Target, an RNA polymerase sigma-70 region 4 domain-containing protein: MNAKEYLNQAYRLEQRIKLAKMEIENLQELVCCAHSPGFEEHYNSTRNTEAPFIKTMYKIMDMEDAADKWLQVLLKLKVEIKQAISEVSDKDERLVLQYRYLYNWTWYRIADEIAADERTVRRWHNRALSHFVVPDNPTIIDEK

Starting antibody Fv: VH: QVQLQESGPGLVKPSQTLSLTCSFSGFSFSISDEDLGWIRQPSGKGLEWLAYIWKSKVKHYNPSLKSRLTISKDTSKNQVSLKITSVTAADTAVYFCARDAGDIFVYWGQGTLVTVSS VL: DIQMTQSTSSLSASVGDRVTITCRASQRIDGELAWYQQKPGKAVKLLIYYADFLFSGVPSRFSGSGSGTDYTLTISSLQQEDFATYFCQQFDSRPLTFGQGTKLEIK

This is the structural model for those sequences.
């Protein structure tokens, strides 16, 4: 597993948690509106209108449980990454890695923070990757 | 489901400014907490990213259109606006707003057609 | 700018078929790719992100794969509601760019 693959595990998992939270919020809004006394589904393909609400509630609960488990793994991985970043000798390279992989920032946000353009940030990131050492026995997330 | 709704003029004359708004339906979401983008689709053609504005109010524009685009938030109206100056027939398209998360457009509005014609 | 190419503009298929839609980037995007479904008169829907992550609520018959420059969307057993236009999008670098779309039609 190379440095980019290892570090991207954290970045992509945090994005997955974020998107899951967005969908949970969307489903919660749907349950709230559908449960309103003055609001009826105009078209009903089932005999029991409460069955879709119950199914959606269980889906929300399952998604919340999965997101919590992902968050626990993410926090463990970020502790590992923080330690590994501390061993990169160049201060600017450490800073780019911290912003990207601990704070989950986009390239543009990093560029704005360090008063540089995105090309400069990506160049420092590439150099930082060449100096980054993946820990022994690294946490591996992606078991599809 | 929370819906984004685009609103626009329908018809705009060449050289005028096209103004679009994106509103949330559903009070569990505030525009001040959301990253939003604009994408357009000319008839029978592909999608083109125009701009996005983040919850931090940082703005990003497609470089090919940057000089003509202005994106803004109005938190009091819970709306995001896009303006395109000096329009031509090439600006005729369906215009979408969408919720952005890490440069992925997670939820989209249904779109609003804008025709630029004399 | 990164060009995204969907070489097939239109596919015909029947309910129950396995369908594969392809997308190619003009340079490496290393899995920073999303797939969207568009139906007339409806909001565009996110299906897949990071090339193979299934968005919540999307049926498991949808899957994505690919790496580097070459990516695919697969529908394992086509359903009536799957007839739509499908777009890929790269998010490796700005400007964000989309494929031209592949329209999936009833045979």
């Amino acid at each position: 597993m190379n440095a980019k693959e290892y570090l991207n595990q954290a970045y992509r998992l945090e994005q997955r948690i974020k998107l899951a939270k967005m969908e949970i919020e969307n489903l919660q809004e749907l349950v709230c509106c559908a449960h309103s006394p003055g609001f009826e589904e105009h078209y009903n393909s089932t005999r029991n209108t409460e069955a879709p609400f119950i199914k959606t509630m269980y889906k929300i609960m399952d998604m919340e449980d999965a997101a919590d488990k992902w968050l626990q793994v993410l926090l463990k991985l970020k502790v590992e990454i923080k330690q590994a970043i501390s061993e990169v000798s160049d201060k600017d390279e450490r800073l780019v890695l911290q912003y990207r992989y601990l704070y989950n920032w986009t390239w543009y946000r990093i560029a704005d923070e360090i008063a540089a353009d995105e090309r400069t940030v990506r160049r420092w990131h590439n150099r930082a990757l060449s100096h980054f050492v993946v820990p022994d026995n690294p946490t591996i997330i992606d078991e599809k | 489901q929370v819906q984004l709704q685009e609103s626009g003029p329908g018809l705009v004359k060449p050289s005028q400014t096209l103004s679009l708004t994106c509103s949330f339906s559903g009070f569990s979401f505030s525009i001040s907490d959301e990253d939003l983008g604009w994408i357009r689709q000319p008839s029978g053609k592909g999608l083109e990213w125009l701009a996005y504005i983040w919850k931090s109010k940082v703005k990003h524009y497609n470089p090919s259109l940057k000089s003509r685009l202005t994106i803004s938030k109005d938190t009091s109206k819970n709306q995001v606006s896009l303006k395109i100056t000096s329009v031509t027939a090439a600006d005729t398209a369906v215009y979408f707003c969408a919720r952005d998360a890490g440069d992925i457009f997670v939820y989209w509005g249904q779109g609003t057609l804008v025709t630029v014609s004399s | 700018d990164i060009q995204m190419t969907q070489s097939t503009s239109s596919l015909s298929a029947s309910v129950g078929d396995r369908v594969t839609i392809t997308c190619r980037a003009s340079q490496r995007i290393d899995g920073e790719l999303a797939w969207y479904q568009q139906k007339p008169g409806k909001a565009v829907k996110l299906l897949i992100y990071y090339a193979d992550f299934l968005f919540s609520g999307v049926p498991s018959r949808f899957s994505g794969s690919g790496s580097g420059t070459d990516y695919t969307l697969t529908i394992s057993s086509l359903q009536q509601e799957d007839f739509a236009t499908y777009f890929c999008q790269q998010f490796d670098s700005r400007p964000l760019t989309f494929g031209q779309g592949t329209k999936l039609e009833i045979k």

The site is mostly helical. One stretch runs from target Y11 to E29, with basic R12 and R16 at one end, nonpolar L19 and M22 in the middle, and acidic E23, E25 and E29 at the other. A second patch includes target N104, T106, Y108 and R122.

Antibody residues are marked VH or VL and numbered sequentially along each chain; unmarked residues belong to the target. All structures and binding outcomes here are computer predictions, not measurements.

## Variant 1: VH G26L, VH W54F

Combining VH G26L in CDR-H1 with VH W54F in CDR-H2 outperforms the starting design in silico. The leucine rests against E29, which glycine only grazed, while the smaller aromatic ring gives up tryptophan's steady contact with T106 and Y108.

Elsewhere, VL E32 gains a salt bridge to R12, VL R94 trades its E118 salt bridge for a hydrogen bond to Y108, and VH V2 loses its backbone bond to N26. Neither mutation can be credited alone, and both carry forward.

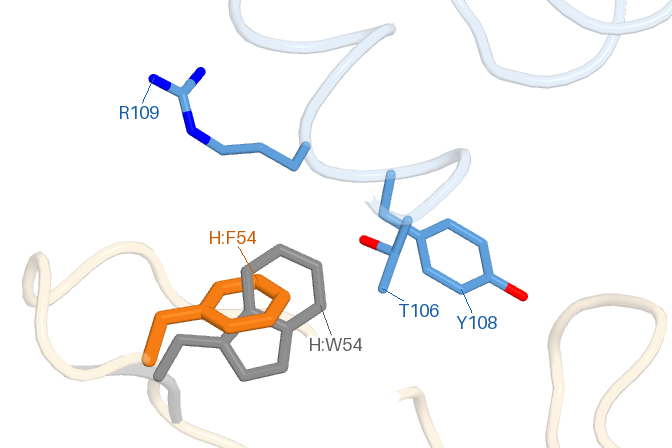
VH W54F beside target T106, Y108 and R109, with the old side chain in gray, the new one in orange and target residues in blue. Here and below, any dashes link polar atoms that lie close in one sampled model; some don't hold up in repeat predictions, and the text doesn't count them.

## Variant 2: VL F55H

VL F55H, in CDR-L2, ties with the best design so far and is not kept. Histidine lies against L19 as phenylalanine did, although VH A101 loses contact with K18. A more polar ring apparently covers this leucine adequately.

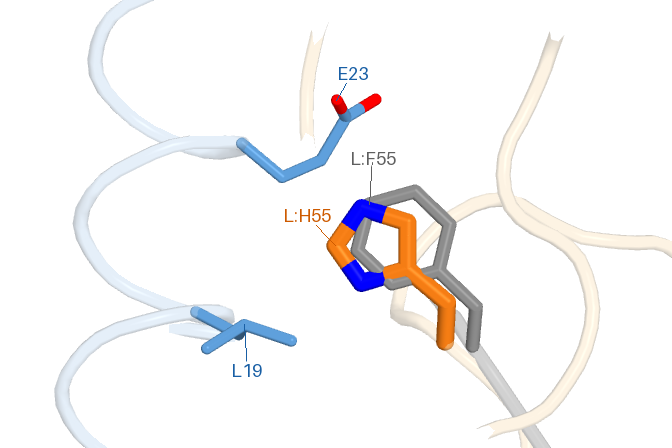
VL F55H with target L19 and E23.

## Variant 3: VH S28T, VL S56Q

Pairing VH S28T with VL S56Q makes little computed difference, so both serines stay. In CDR-H1, threonine retains a hydroxyl and the hydrogen bond to E29. In CDR-L2, the longer glutamine reaches A20 as well as E23 and M63, without evident benefit.

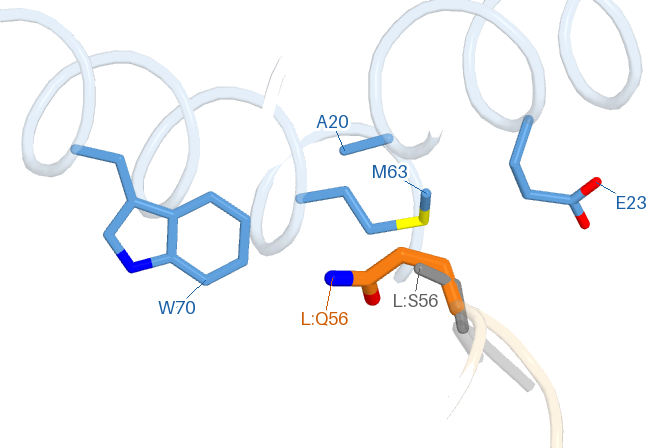
VL S56Q among target A20, E23, M63 and W70.

## Variant 4: VL Y49F

The framework mutation VL Y49F performs on a par with the best design so far and is set aside. Either ring sits against R16 and L19, suggesting that the hydroxyl contributes little. Nearby, VL F53 loses its R12 contact.

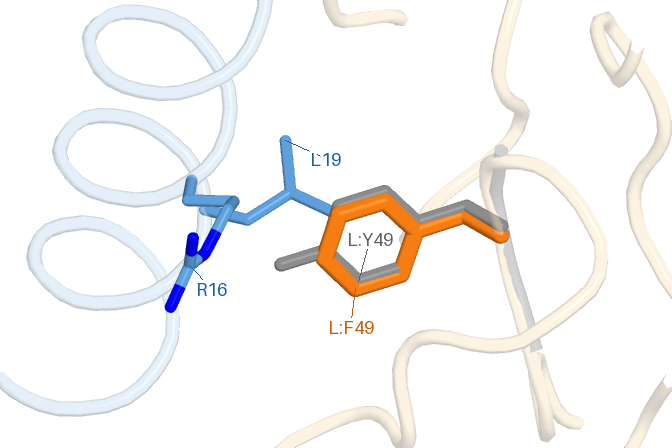
VL Y49F next to target R16 and L19.

## Variant 5: VL Y49Q, VL S93E

With VL Y49Q and the CDR-L3 mutation VL S93E, predicted binding is about unchanged, and neither is retained. Glutamine only skims Q15, R16 and L19, giving up the ring's packing. Glutamate, like the serine before it, stays at the margin near R122.

VL F53 shifts from R12 to W70 and VL F55 picks up E23, while VH A101 loses its contacts with Q15 and K18. These gains and losses may offset each other.

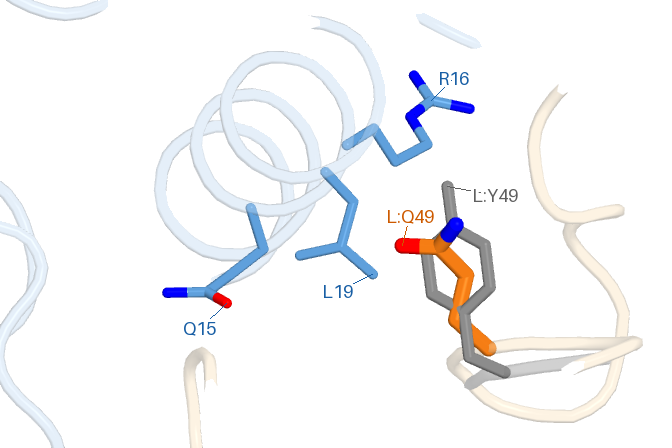
VL Y49Q with target Q15, R16 and L19.

## Variant 6: VH L26G, VL R94M

The reversion VH L26G, together with VL R94M, matches the best design so far in silico and does not replace it. Packing against E29 fades at VH positions 26 and 29, but the VH F27 backbone now hydrogen-bonds to it. In CDR-L3, methionine drops arginine's contacts with Y108 and merely brushes E118. The leucine therefore looks dispensable, though the second mutation clouds the comparison.

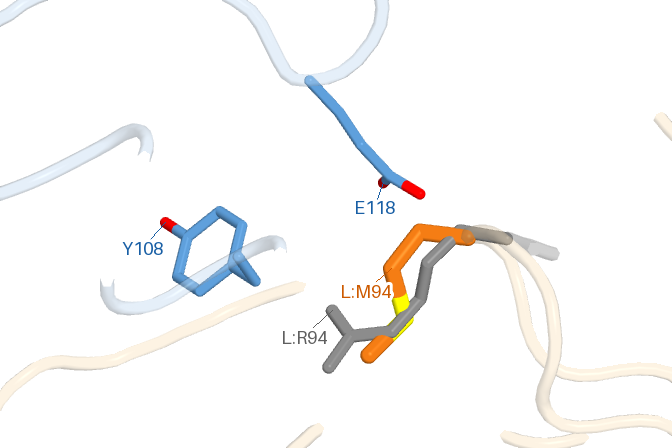
VL R94M near target Y108 and E118.

## Variant 7: VH G102N

On its own, VH G102N in CDR-H3 outperforms the best design so far in silico and is carried forward. Glycine hardly reached Q15 and T106. Asparagine fits against both and hydrogen-bonds to Y11, Q15 and N104, including the N104 backbone.

Its short amide can both donate and accept hydrogen bonds, which probably suits this polar spot where the two patches of the site meet.

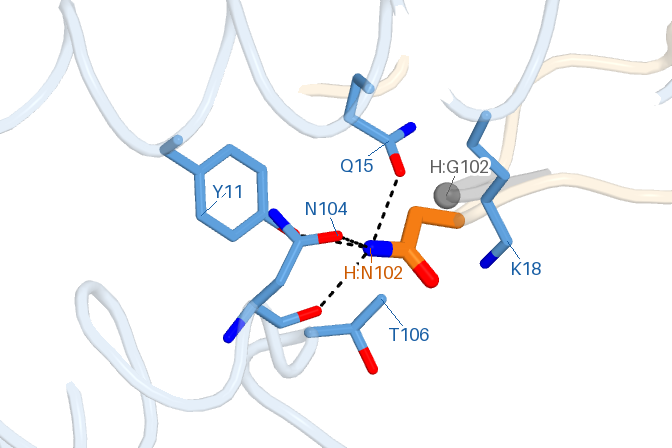
VH G102N among target Y11, Q15, K18, N104 and T106.

## Variant 8: VL R94M

Tested alone, VL R94M leaves the prediction essentially where it was, and arginine stays. Methionine still leans on Y108 and makes a backbone hydrogen bond to E118. Arginine's hydrogen bond to Y108 disappears, but VH H60 forms one instead, possibly compensating. A positive charge seems unnecessary here.

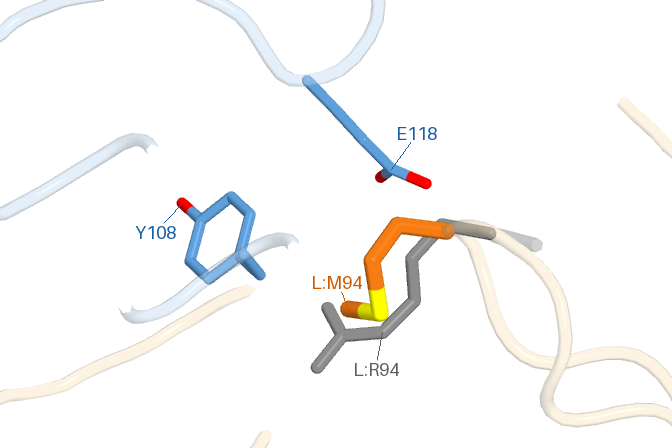
VL R94M with target Y108 and E118.

## Variant 9: VH A101D, VL D92Y

The combination of VH A101D and VL D92Y underperforms in silico and is dropped. In CDR-H3, aspartate adds a hydrogen bond to Q15 and contacts L19 instead of K18, while neighbouring VH N102 loses its bonds to Q15 and to the N104 side chain and backbone. In CDR-L3, tyrosine keeps the backbone bond to R122 but cannot reproduce aspartate's salt bridge.

New links from VL Y50 to Q15 and VL R94 to E118 do not make up the difference. The disturbed asparagine, the lost charge pair or both could be responsible.

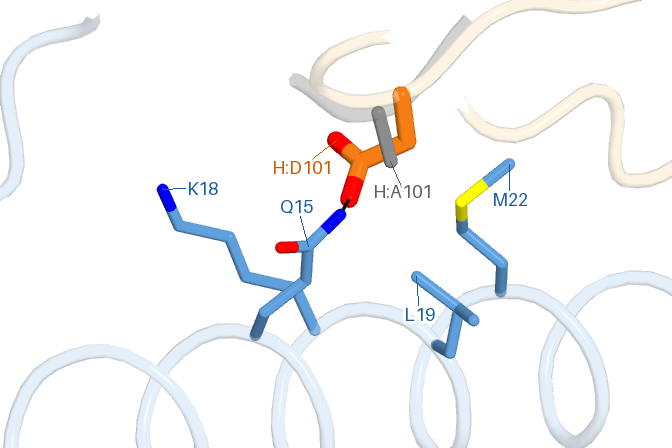
VH A101D beside target Q15, K18, L19 and M22.

## Variant 10: VH D103F, VL F55W

Introducing VH D103F with VL F55W gives a variant that underperforms the best design so far in silico, so neither stays. Aspartate touched and hydrogen-bonded to Y108, whereas phenylalanine finds no stable partner. Tryptophan keeps L19 and extends to E23.

Although VH A101 gains L19 and VL R94 pairs with E118, VH N102 loses its hold on N104 and T106. A bulky neighbour may displace the asparagine, but this variant cannot separate the two mutations.

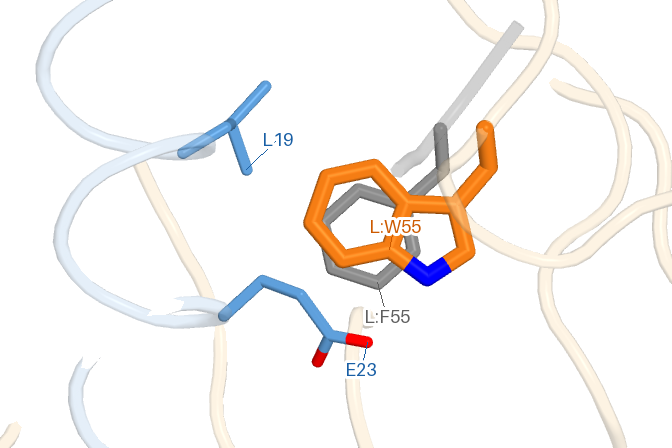
VL F55W with target L19 and E23.

## Variant 11: VH D103V, VL Y50L

VH D103V plus VL Y50L comes out level in silico and is not adopted. Valine contacts Y108 without aspartate's hydrogen bond. In CDR-L2, leucine preserves tyrosine's packing against R12 and Q15 and adds a backbone bond to R12.

VH N102 loses its bonds to Y11 and the N104 side chain but keeps the one to the N104 backbone. New contacts from VL E32 to Y11 and VH I104 to Q15 may compensate. In this setting, VH position 103 does not seem to need an acid.

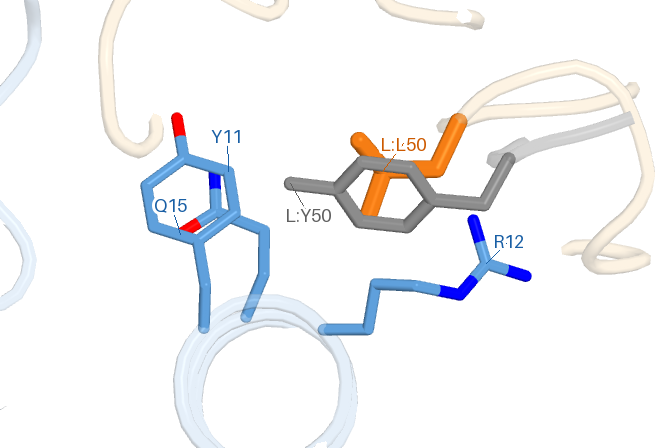
VL Y50L near target Y11, R12 and Q15.

## Variant 12: VH S28T, VH Y107F

Little changes in the predicted binding with VH S28T and VH Y107F, and both are left behind. This time threonine has no lasting contact with E29. At the end of CDR-H3, phenylalanine loses tyrosine's hydrogen bonds to M22 and E23 but lies against M22, E23 and N26. The ring probably matters more than its hydroxyl.

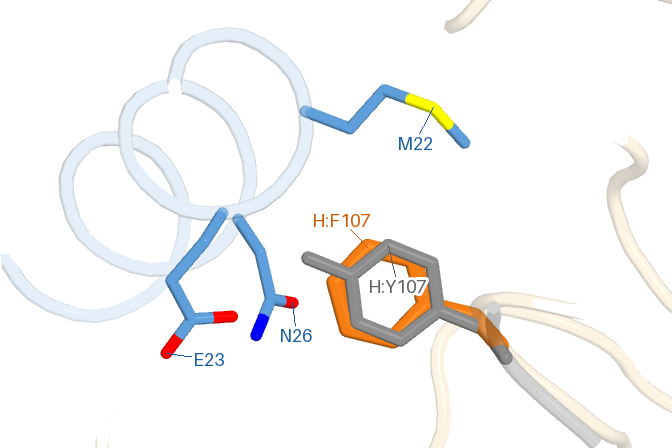
VH Y107F beside target M22, E23 and N26.

## Variant 13: VH N102I

VH N102I underperforms the best design so far in silico by a wide margin and is rejected. Isoleucine still touches Q15 and T106, but its hydrocarbon side chain cannot hydrogen-bond to Y11, Q15 or N104. Farther away, the salt bridge from VL E32 to R12 also goes, as do contacts made by VH Q1 and VH Q3. Filling this space is apparently not enough, and covering polar groups without satisfying them probably carries a cost.

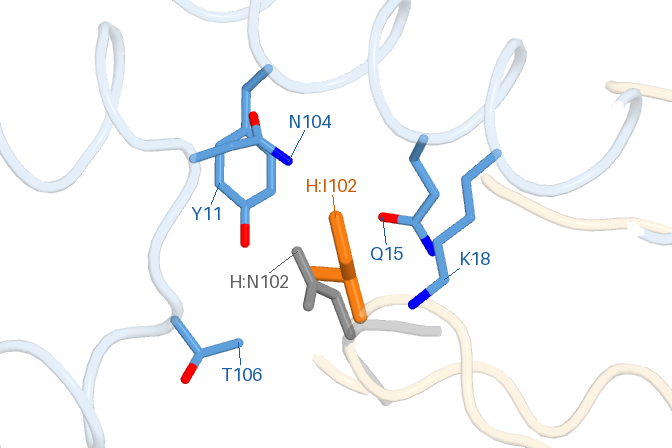
VH N102I among target Y11, Q15, K18, N104 and T106.

## Variant 14: VH H60R

The CDR-H2 mutation VH H60R neither outperforms nor underperforms in silico, so histidine remains. Arginine maintains the Y108 contact and turns the hydrogen bond to D112 into a salt bridge, while VH N102 loses its bond to the N104 side chain. The new charge pair brings no apparent net gain.

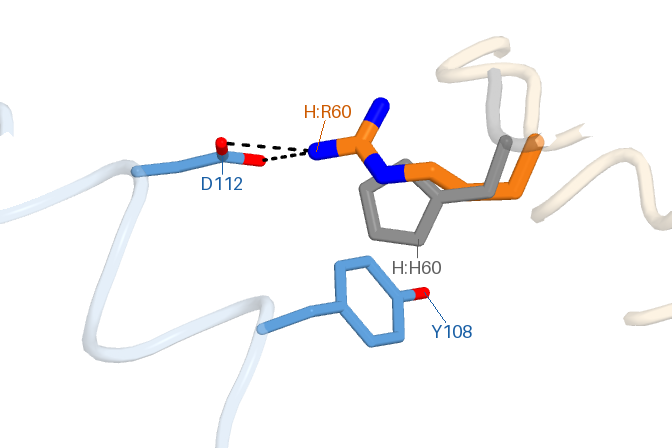
VH H60R with target Y108 and D112.

## The resulting design

The overall best is variant 7, carrying VH G26L, VH W54F and VH G102N: VH: QVQLQESGPGLVKPSQTLSLTCSFSLFSFSISDEDLGWIRQPSGKGLEWLAYIFKSKVKHYNPSLKSRLTISKDTSKNQVSLKITSVTAADTAVYFCARDANDIFVYWGQGTLVTVSS VL: DIQMTQSTSSLSASVGDRVTITCRASQRIDGELAWYQQKPGKAVKLLIYYADFLFSGVPSRFSGSGSGTDYTLTISSLQQEDFATYFCQQFDSRPLTFGQGTKLEIK

It far outperforms the starting design in silico, and its interface is modelled with confidence. In this model VH F54 does contact Y108, unlike in variant 1.

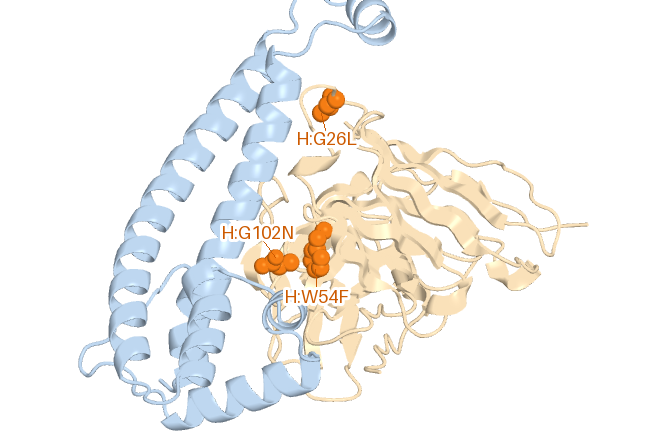
The whole final complex, with the target in pale blue, the binder in pale orange and side chains that differ from the start as orange spheres.

## What this target wants

Above all, the predictions favor a compact polar side chain at VH position 102, where asparagine links Y11, Q15 and N104. Its bond to the N104 backbone is missing in every underperforming variant, whereas its bond to that side chain can go without a net penalty.

Around it, the favored design covers L19 and M22 with rings and nonpolar groups from VH V106, VH Y107, VL Y49 and VL F55, and surrounds Y108 with CDR-H2 rings. Acidic VL D30, VL E32 and VL D92 meet K4, R12 and R122. The hydroxyls of VL Y49 and VH Y107 and the charge of VL R94 appear optional.

The predictions argue most clearly against a hydrophobic replacement such as isoleucine at VH position 102. On the weaker evidence of paired mutations, they also discourage an acid at VH 101, larger aromatics at VH 103 or VL 55, and removing the acid at VL 92.